Student: A tyrosine on one of the target's helices has all three CDR loops of this nanobody gathered around it. The target is a response regulator from a Leptospiraceae bacterium, possibly a single domain of it.

Target sequence: MNAIICEDHKADAARLHRILESGGFHVVATFENGRQMMDWLLKHPNEAEIVFLDIIMPVLDGYAAFWEIREYKLNVRVVFVSVENSQSVIASVLKLGAQSYITKPFERESVLEHVNKAIKLPLPVWK

Starting nanobody: QVQLVESGGGLVQAGGSLRLSCAASGITSDSVSAAWYRQDPGKQRALVARILNSGNTIYDDSVKGRFTISRDNAKNTVHLQMNSLKPEDTAVYYCNAIYAEEAQSYWGQGTQVTVSS

A model of the two together, with the target as the first chain:
Amino acid sequence: MNAIICEDHKADAARLHRILESGGFHVVATFENGRQMMDWLLKHPNEAEIVFLDIIMPVLDGYAAFWEIREYKLNVRVVFVSVENSQSVIASVLKLGAQSYITKPFERESVLEHVNKAIKLPLPVWK
Amino acid sequence: QVQLVESGGGLVQAGGSLRLSCAASGITSDSVSAAWYRQDPGKQRALVARILNSGNTIYDDSVKGRFTISRDNAKNTVHLQMNSLKPEDTAVYYCNAIYAEEAQSYWGQGTQVTVSS
Repeated sequence: MNAIICEDHKADAARLHRILESGGFHVVATFENGRQMMDWLLKHPNEAEIVFLDIIMPVLDGYAAFWEIREYKLNVRVVFVSVENSQSVIASVLKLGAQSYITKPFERESVLEHVNKAIKLPLPVWK
Repeated sequence: QVQLVESGGGLVQAGGSLRLSCAASGITSDSVSAAWYRQDPGKQRALVARILNSGNTIYDDSVKGRFTISRDNAKNTVHLQMNSLKPEDTAVYYCNAIYAEEAQSYWGQGTQVTVSS
């Protein structure tokens, strides 16, 4: 399964990359902000099946990027990975169709558990 | 009809301050995300500040320490306090709000901020 990572903290991106590859996922691209990711997704609409998206990022934050994914009705699962741990924020993105939410700090077993559950869900139908 | 209306823009000298306001009407639920964006001529809108319903905030690095986003839930308004303004802060500023219950995002019409040297 092809995955992309959108995370401005390089150490977290590298660790998430290694965890996902160890779980049988192929990371096809990594981005440092939501603008880079959205530009790539629009040029490559079927090359990624799942996005790992931080909320707190420069230029285009993860909440804004998620909303653009919804507006363009992109055929991609969104899993958030963020230090933001407020139940109200987590509930809001899940209500808006995010497939899962992983709080930082994260561990291999937790990441793979969330991801394996997310890929069993149907592809989002963006409203 | 839901509307977001910005106010508080204008002309100010470098080093000065402005307070932008965004009032929402036609909707009674609270936004899950409220934000200020800026647009320079020929460029895409760029995030300046965001406030989530948790109270957590996100700032562009160029404004961190100078700008403060806040919300007043009782008045259904969002504010951007802009201090220590620089000529490079000159742009059209837009208010954005996202409502999870309605699964909708709204934008204001924009307010011009001009900072002269």

How do they meet?

Tutor: Every structure and outcome here is computed from a predicted interface, and none is measured. Numbering runs sequentially along each chain, without an antibody scheme.

That tyrosine is the target's Tyr63, touched by the binder's Val32 and Ser33 in CDR1, Arg50 and Leu52 in CDR2, and Ile98 in CDR3. Binder Ile98 and Ser105 rest against target Trp67. Salt bridges join binder Arg50 to target Asp61 and binder Glu101 to target Lys95, while Ser54 and Asn56 of CDR2 hydrogen-bond to target Glu84. Each variant is compared with the parent, the best design so far.

Student: What happens with V32I, L52F and I98L together?

Tutor: The variant is predicted to bind far worse. All three original residues touch target Tyr63, and their replacements leave the binder without a reliable placement. They remain hydrophobic, so shape may be the problem, but no single substitution can be blamed.

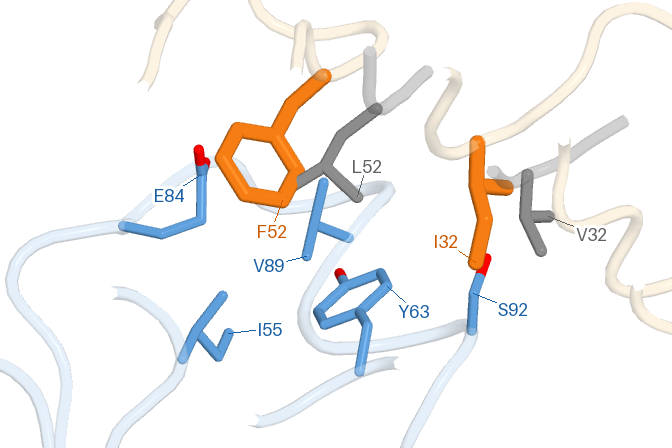
L52F and V32I near target Tyr63, Glu84, Val89 and Ser92, with old side chains gray, new ones orange and target residues blue. The close-ups each come from a single predicted structure, whose polar contacts are dashed; the discussion ignores those that don't recur across predictions.

Student: And A103W, in CDR3?

Tutor: It comes out far behind in the prediction. The alanine only grazes target Trp67, Arg70 and Leu96, and with tryptophan no convincing complex forms. Light contact need not mean there is room for an indole ring.

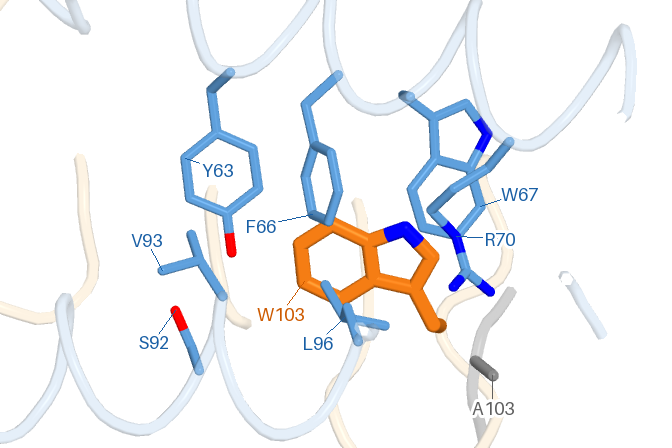
A103W overlaid on the parent's pose, near target Trp67, Arg70 and Leu96.

Student: What about Q104A next door?

Tutor: The modelled interaction is essentially unchanged. Glutamine and alanine both just brush target Trp67, so the amide seems to contribute little. The starting design remains the parent.

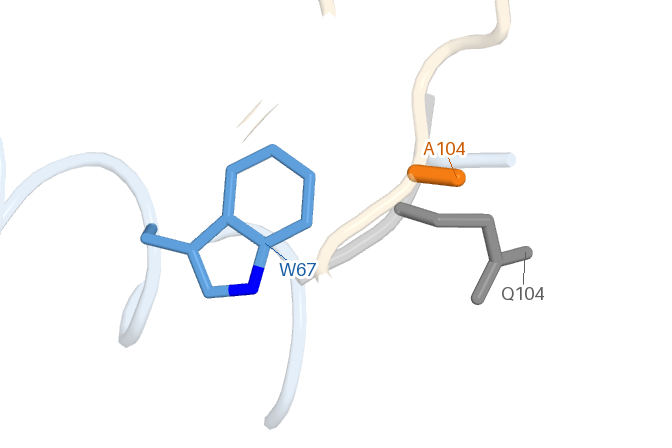
Q104A beside target Trp67.

Student: How do R50G, L52G and I98T fare?

Tutor: Together they make the modelled interaction much weaker. The glycines remove the salt bridge to target Asp61 and packing against Tyr63, Glu84 and Val89, while threonine puts a polar group where isoleucine meets target Tyr63 and Trp67. The binder's position becomes uncertain, and any of these losses could contribute.

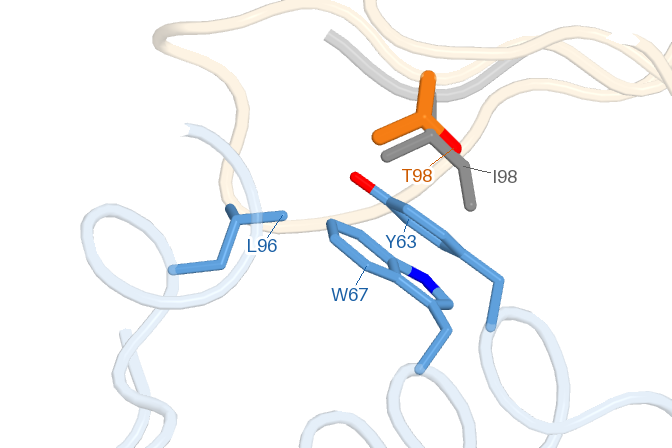
I98T overlaid on the parent's pose, near target Tyr63, Trp67 and Leu96.

Student: What of V32I, L52H and S54I?

Tutor: This variant falls far behind in the prediction, with no dependable binding geometry. Histidine is more polar than the leucine lying against target Tyr63 and Val89, and isoleucine cannot make Ser54's hydrogen bond to target Glu84. Those effects cannot be separated from the added bulk at binder position 32.

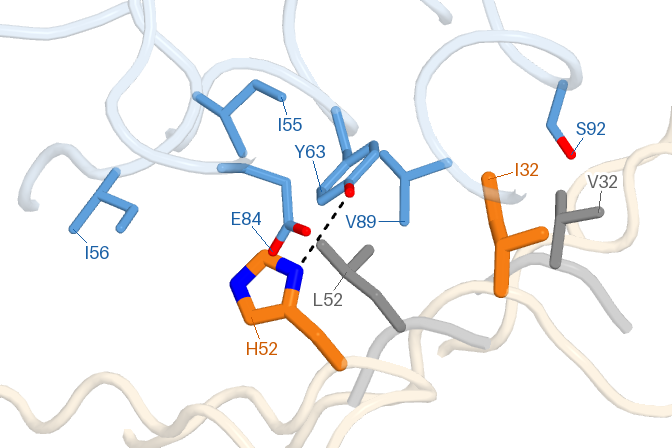
L52H and V32I near target Tyr63, Glu84, Val89 and Ser92.

Student: What does S33N do in CDR1?

Tutor: It is predicted to bind better and becomes the parent. Serine and asparagine both lie against target Tyr63. The larger amide may fit the ring more closely, but the contacts alone do not explain the gain.

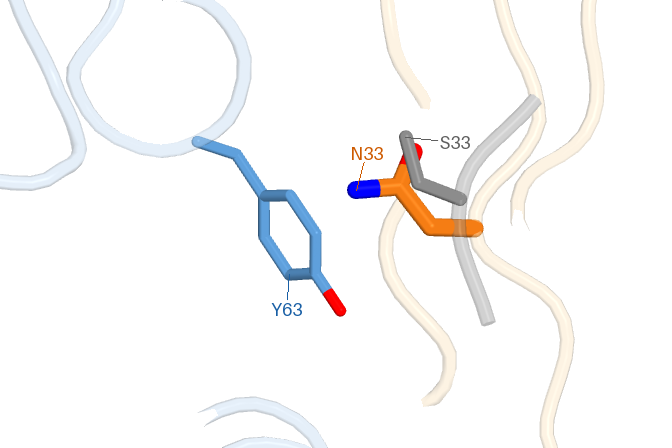
S33N beside target Tyr63.

Student: And S54Q, in CDR2?

Tutor: The modelled interaction gets far weaker. Serine hydrogen-bonds to target Glu84, whereas the glutamine variant cannot be placed reliably. Glutamine can also donate hydrogen bonds, so its length may be the difficulty.

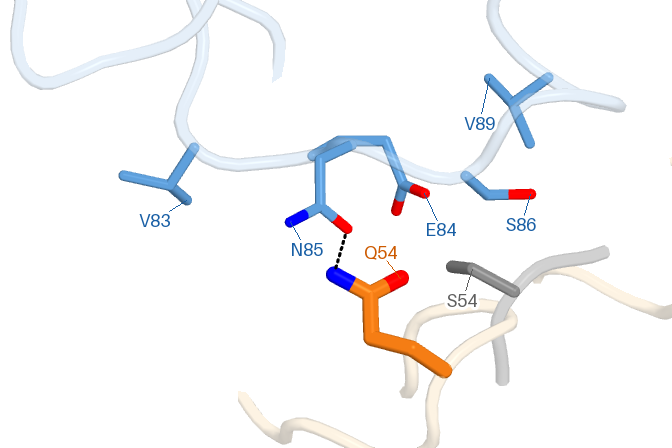
S54Q near target Glu84, Ser86 and Val89.

Student: How about N56R in the same loop?

Tutor: It comes out ahead in the prediction and is carried forward with S33N. Asparagine's hydrogen bond to target Glu84 gives way to a salt bridge, and arginine's long side chain also lies along target Ile56 and Glu84. Complementary charge plus extra packing is a plausible reason. Nearby, binder Asn53 gains a hydrogen bond to the backbone of target Ser88 and contact with Val89.

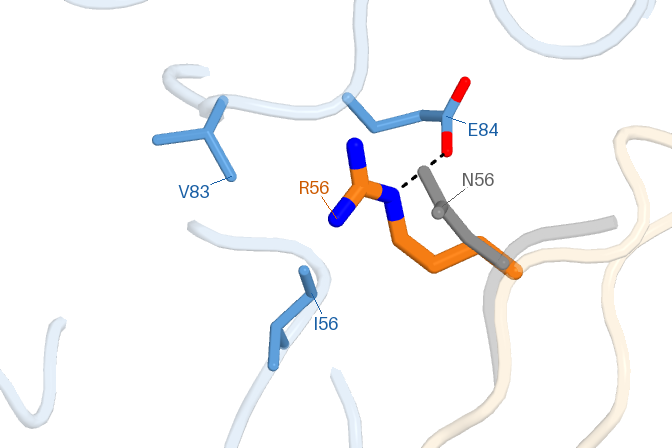
N56R near target Ile56, Val83 and Glu84.

Student: What happens with R50K?

Tutor: It is predicted to bind far worse. Arginine forms a salt bridge with target Asp61, and although lysine keeps the charge, no trustworthy complex emerges. The site may need the reach and multiple hydrogen-bond donors of arginine's flat guanidinium group.

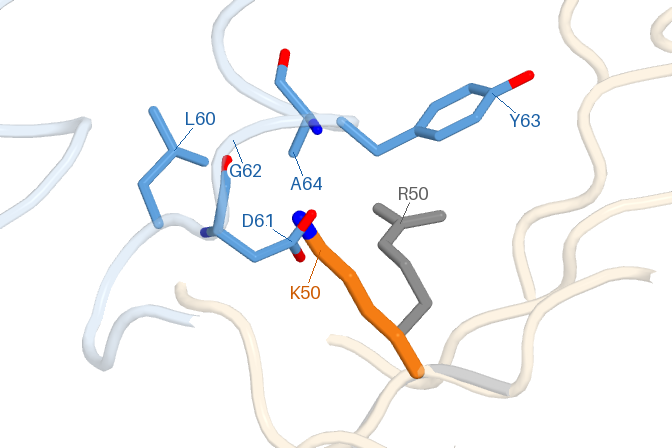
R50K overlaid on the parent's pose, near target Asp61, Tyr63 and Ala64.

Student: And R50S?

Tutor: That also lands far behind in the prediction. Serine scarcely reaches target Asp61, so the salt bridge disappears. Binder Asn53 loses its hold on target Ser88 and Val89, although binder Val32 gains contact with target Tyr63 and Ser92. Both replacements point to a need for arginine itself.

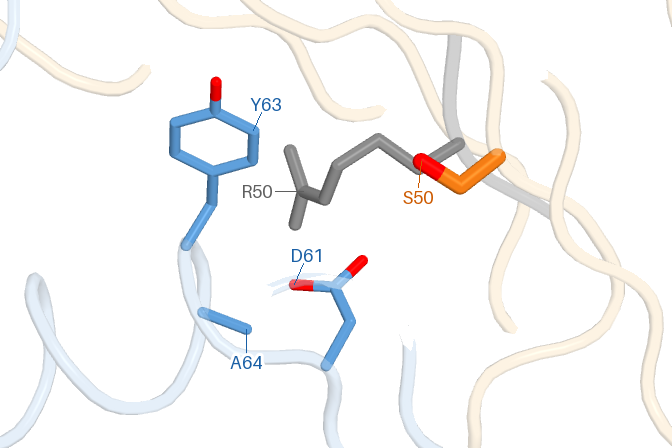
R50S near target Asp61, Tyr63 and Ala64.

Student: What does N53D do in CDR2?

Tutor: The modelled interaction gets weaker. Asparagine bonds to the backbone of target Ser88 and nestles against Ser88 and Val89, while aspartate makes only a hydrogen bond to Ser88. The two are similar in size, so losing the amide donor or adding a negative charge probably matters.

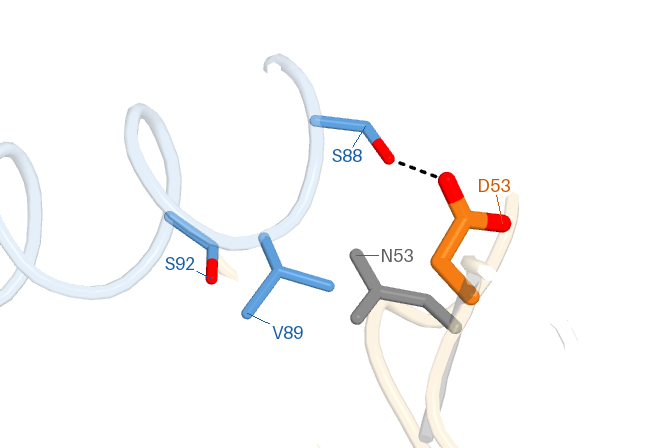
N53D near target Ser88, Val89 and Ser92.

Student: How does S54E fare?

Tutor: It is predicted to bind much worse, and its placement is unresolved. The hydroxyl that bonds to target Glu84 becomes a carboxylate, which could repel it. Since neutral glutamine also does badly, size may count as well as charge.

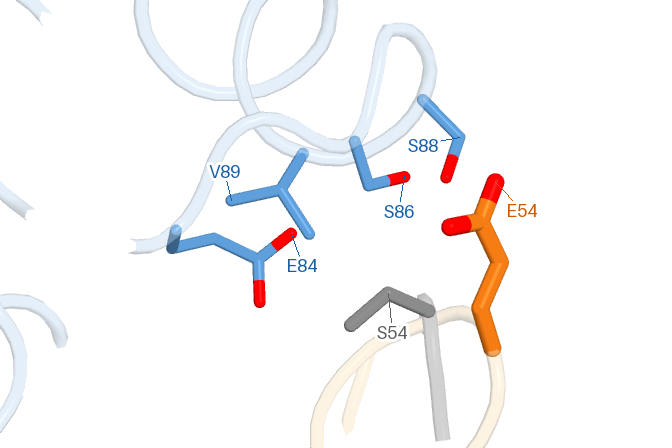
S54E overlaid on the parent's pose, near target Glu84, Ser86 and Ser88.

Student: And N33Y?

Tutor: The prediction puts it far behind. Asparagine sits against target Tyr63, but with tyrosine the binder finds no settled position. Serine and asparagine are both accommodated, which suggests a space too small for a ring.

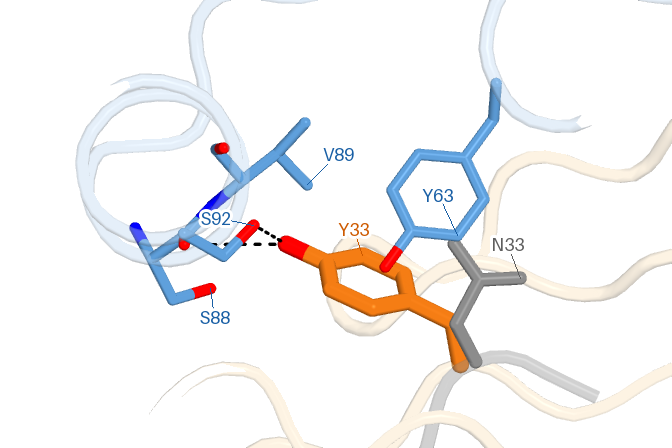
N33Y near target Tyr63, Val89 and Ser92.

Student: What about V32A, N33S and S105F together?

Tutor: The modelled interaction gets stronger, and this becomes the parent, keeping Arg56 and restoring Ser33. In CDR3, Ser105 touches only target Trp67, whereas phenylalanine spans Trp67, Arg70 and Leu96, a surface that should suit an aromatic ring. Binder Val32 has no consistent contact by now, Ala32 just skims target Ser92, and position 33 stays against target Tyr63.

Framework Tyr37 gains hydrogen bonds to target Asp61 and contact with Ala64, while some packing is lost, including binder Ile98 against target Trp67. Phenylalanine is a tempting explanation, but the gain belongs to the combination.

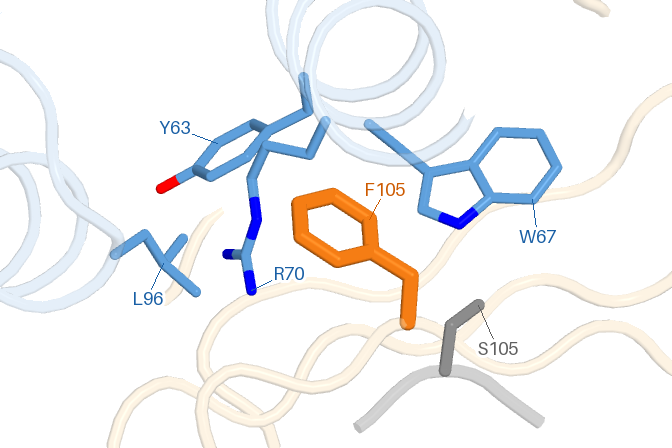
S105F near target Trp67, Arg70 and Leu96.

Student: What does F105I do?

Tutor: It comes out behind in the prediction. Isoleucine keeps contact with target Trp67 but misses Arg70 and Leu96, and binder Tyr37 loses its hydrogen bonds to target Asp61. Some packing returns elsewhere without making up the difference. This supports a role for the broad ring beyond simple hydrophobicity.

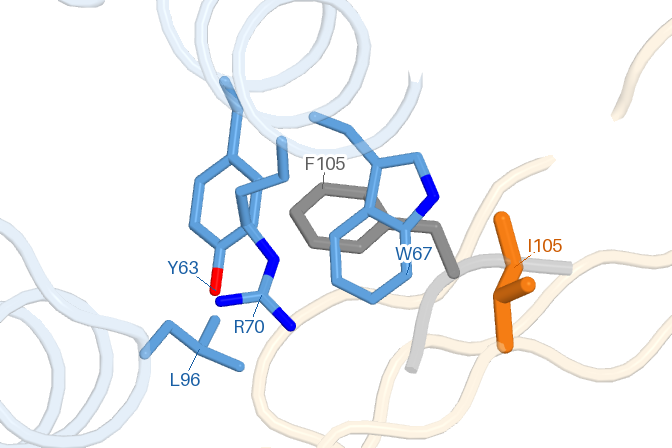
F105I near target Trp67, Arg70 and Leu96.

Student: And L52I, I98L and E101K?

Tutor: That combination is predicted to bind far worse. Binder Leu52 contacts target Ile55, Tyr63, Glu84 and Val89, while isoleucine, which branches nearer the backbone, merely grazes Glu84. Leucine at 98 keeps target Tyr63 but loses Leu96. Lysine at 101 gives up the salt bridge to target Lys95 and may be repelled by it. Binder Asn53 also shifts toward target Ser86. Each substitution's share is unknown.

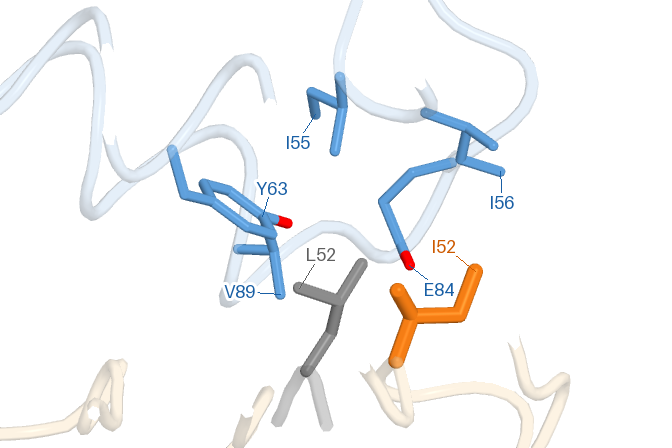
L52I near target Ile55, Tyr63, Glu84 and Val89.

Student: How about N53F?

Tutor: The modelled interaction weakens. In this parent, asparagine hydrogen-bonds to target Ser88, Ser92 and the backbone of Val89. Phenylalanine touches target Tyr63 and Val89, but its ring cannot make those bonds. Binder Leu52 loses contact with the same two residues, so the ring may be displacing a useful neighbour.

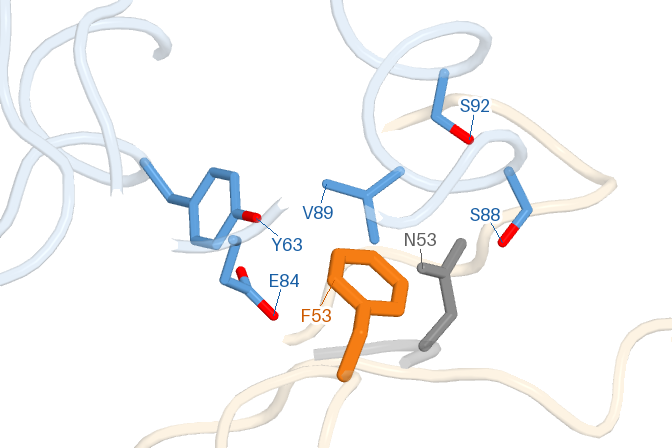
N53F near target Tyr63, Ser88, Val89 and Ser92.

Student: What happens with A100L in CDR3?

Tutor: It is predicted to bind worse. Alanine sits against target Ser92 and Lys95, while leucine reaches Tyr63, Ser92 and Leu96. Meanwhile, binder Tyr37 loses target Ala64, binder Leu52 loses target Val89, and binder Asn53 loses its hydrogen bond to target Ser88. The extra bulk may nudge the rest of the interface out of place.

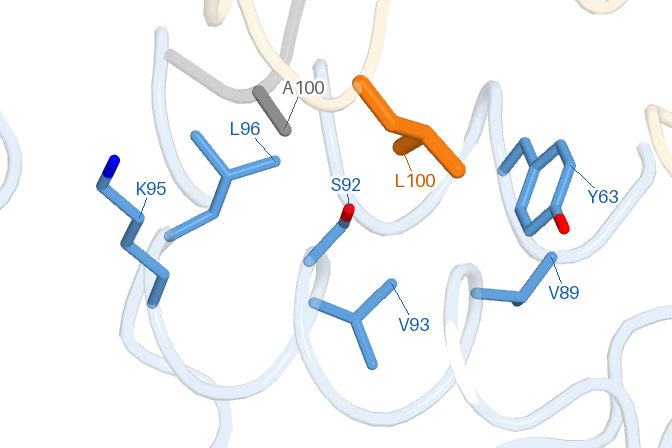
A100L near target Tyr63, Ser92, Lys95 and Leu96.

Student: Which design is best overall?

Tutor: The one carrying V32A, N56R and S105F, which is predicted to bind far better than the start and has a confidently modelled interface.

Its sequence: QVQLVESGGGLVQAGGSLRLSCAASGITSDSASAAWYRQDPGKQRALVARILNSGRTIYDDSVKGRFTISRDNAKNTVHLQMNSLKPEDTAVYYCNAIYAEEAQFYWGQGTQVTVSS

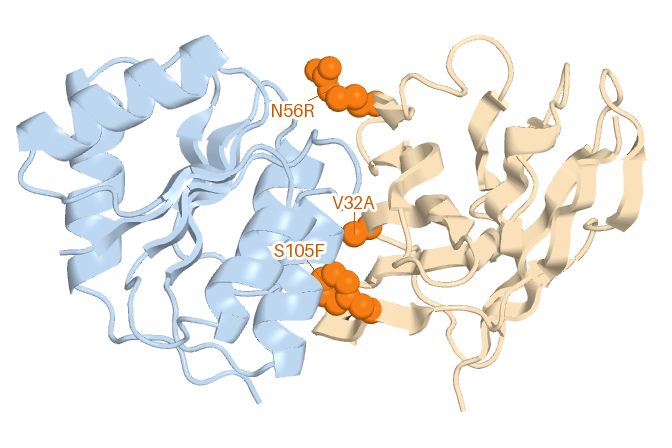
The whole final complex, with the target pale blue, the binder pale orange and the side chains changed by V32A, N56R and S105F as orange spheres.

Student: So what does this target want from a binder?

Tutor: The predictions favor arginines at binder positions 50 and 56, paired with the target's acidic loop residues Asp61 and Glu84 and supported by hydrogen bonds from binder Tyr37 and Ser54. Around target Tyr63, they favor a small residue at binder position 33, with Leu52 and Ile98 retained, though those two are only ever changed in combinations.

Binder position 53 suits a neutral amide that bonds to the target helix at Ser88, Val89 and Ser92. Position 105 suits an aromatic ring across target Trp67, Arg70 and Leu96. Binder Glu101 pairs with target Lys95, although its contribution is never isolated.

The predictions argue against replacing binder Arg50, even with lysine, against acidic side chains at 53 or 54, and against bulky ones at 33, 53, 54, 100 or 103.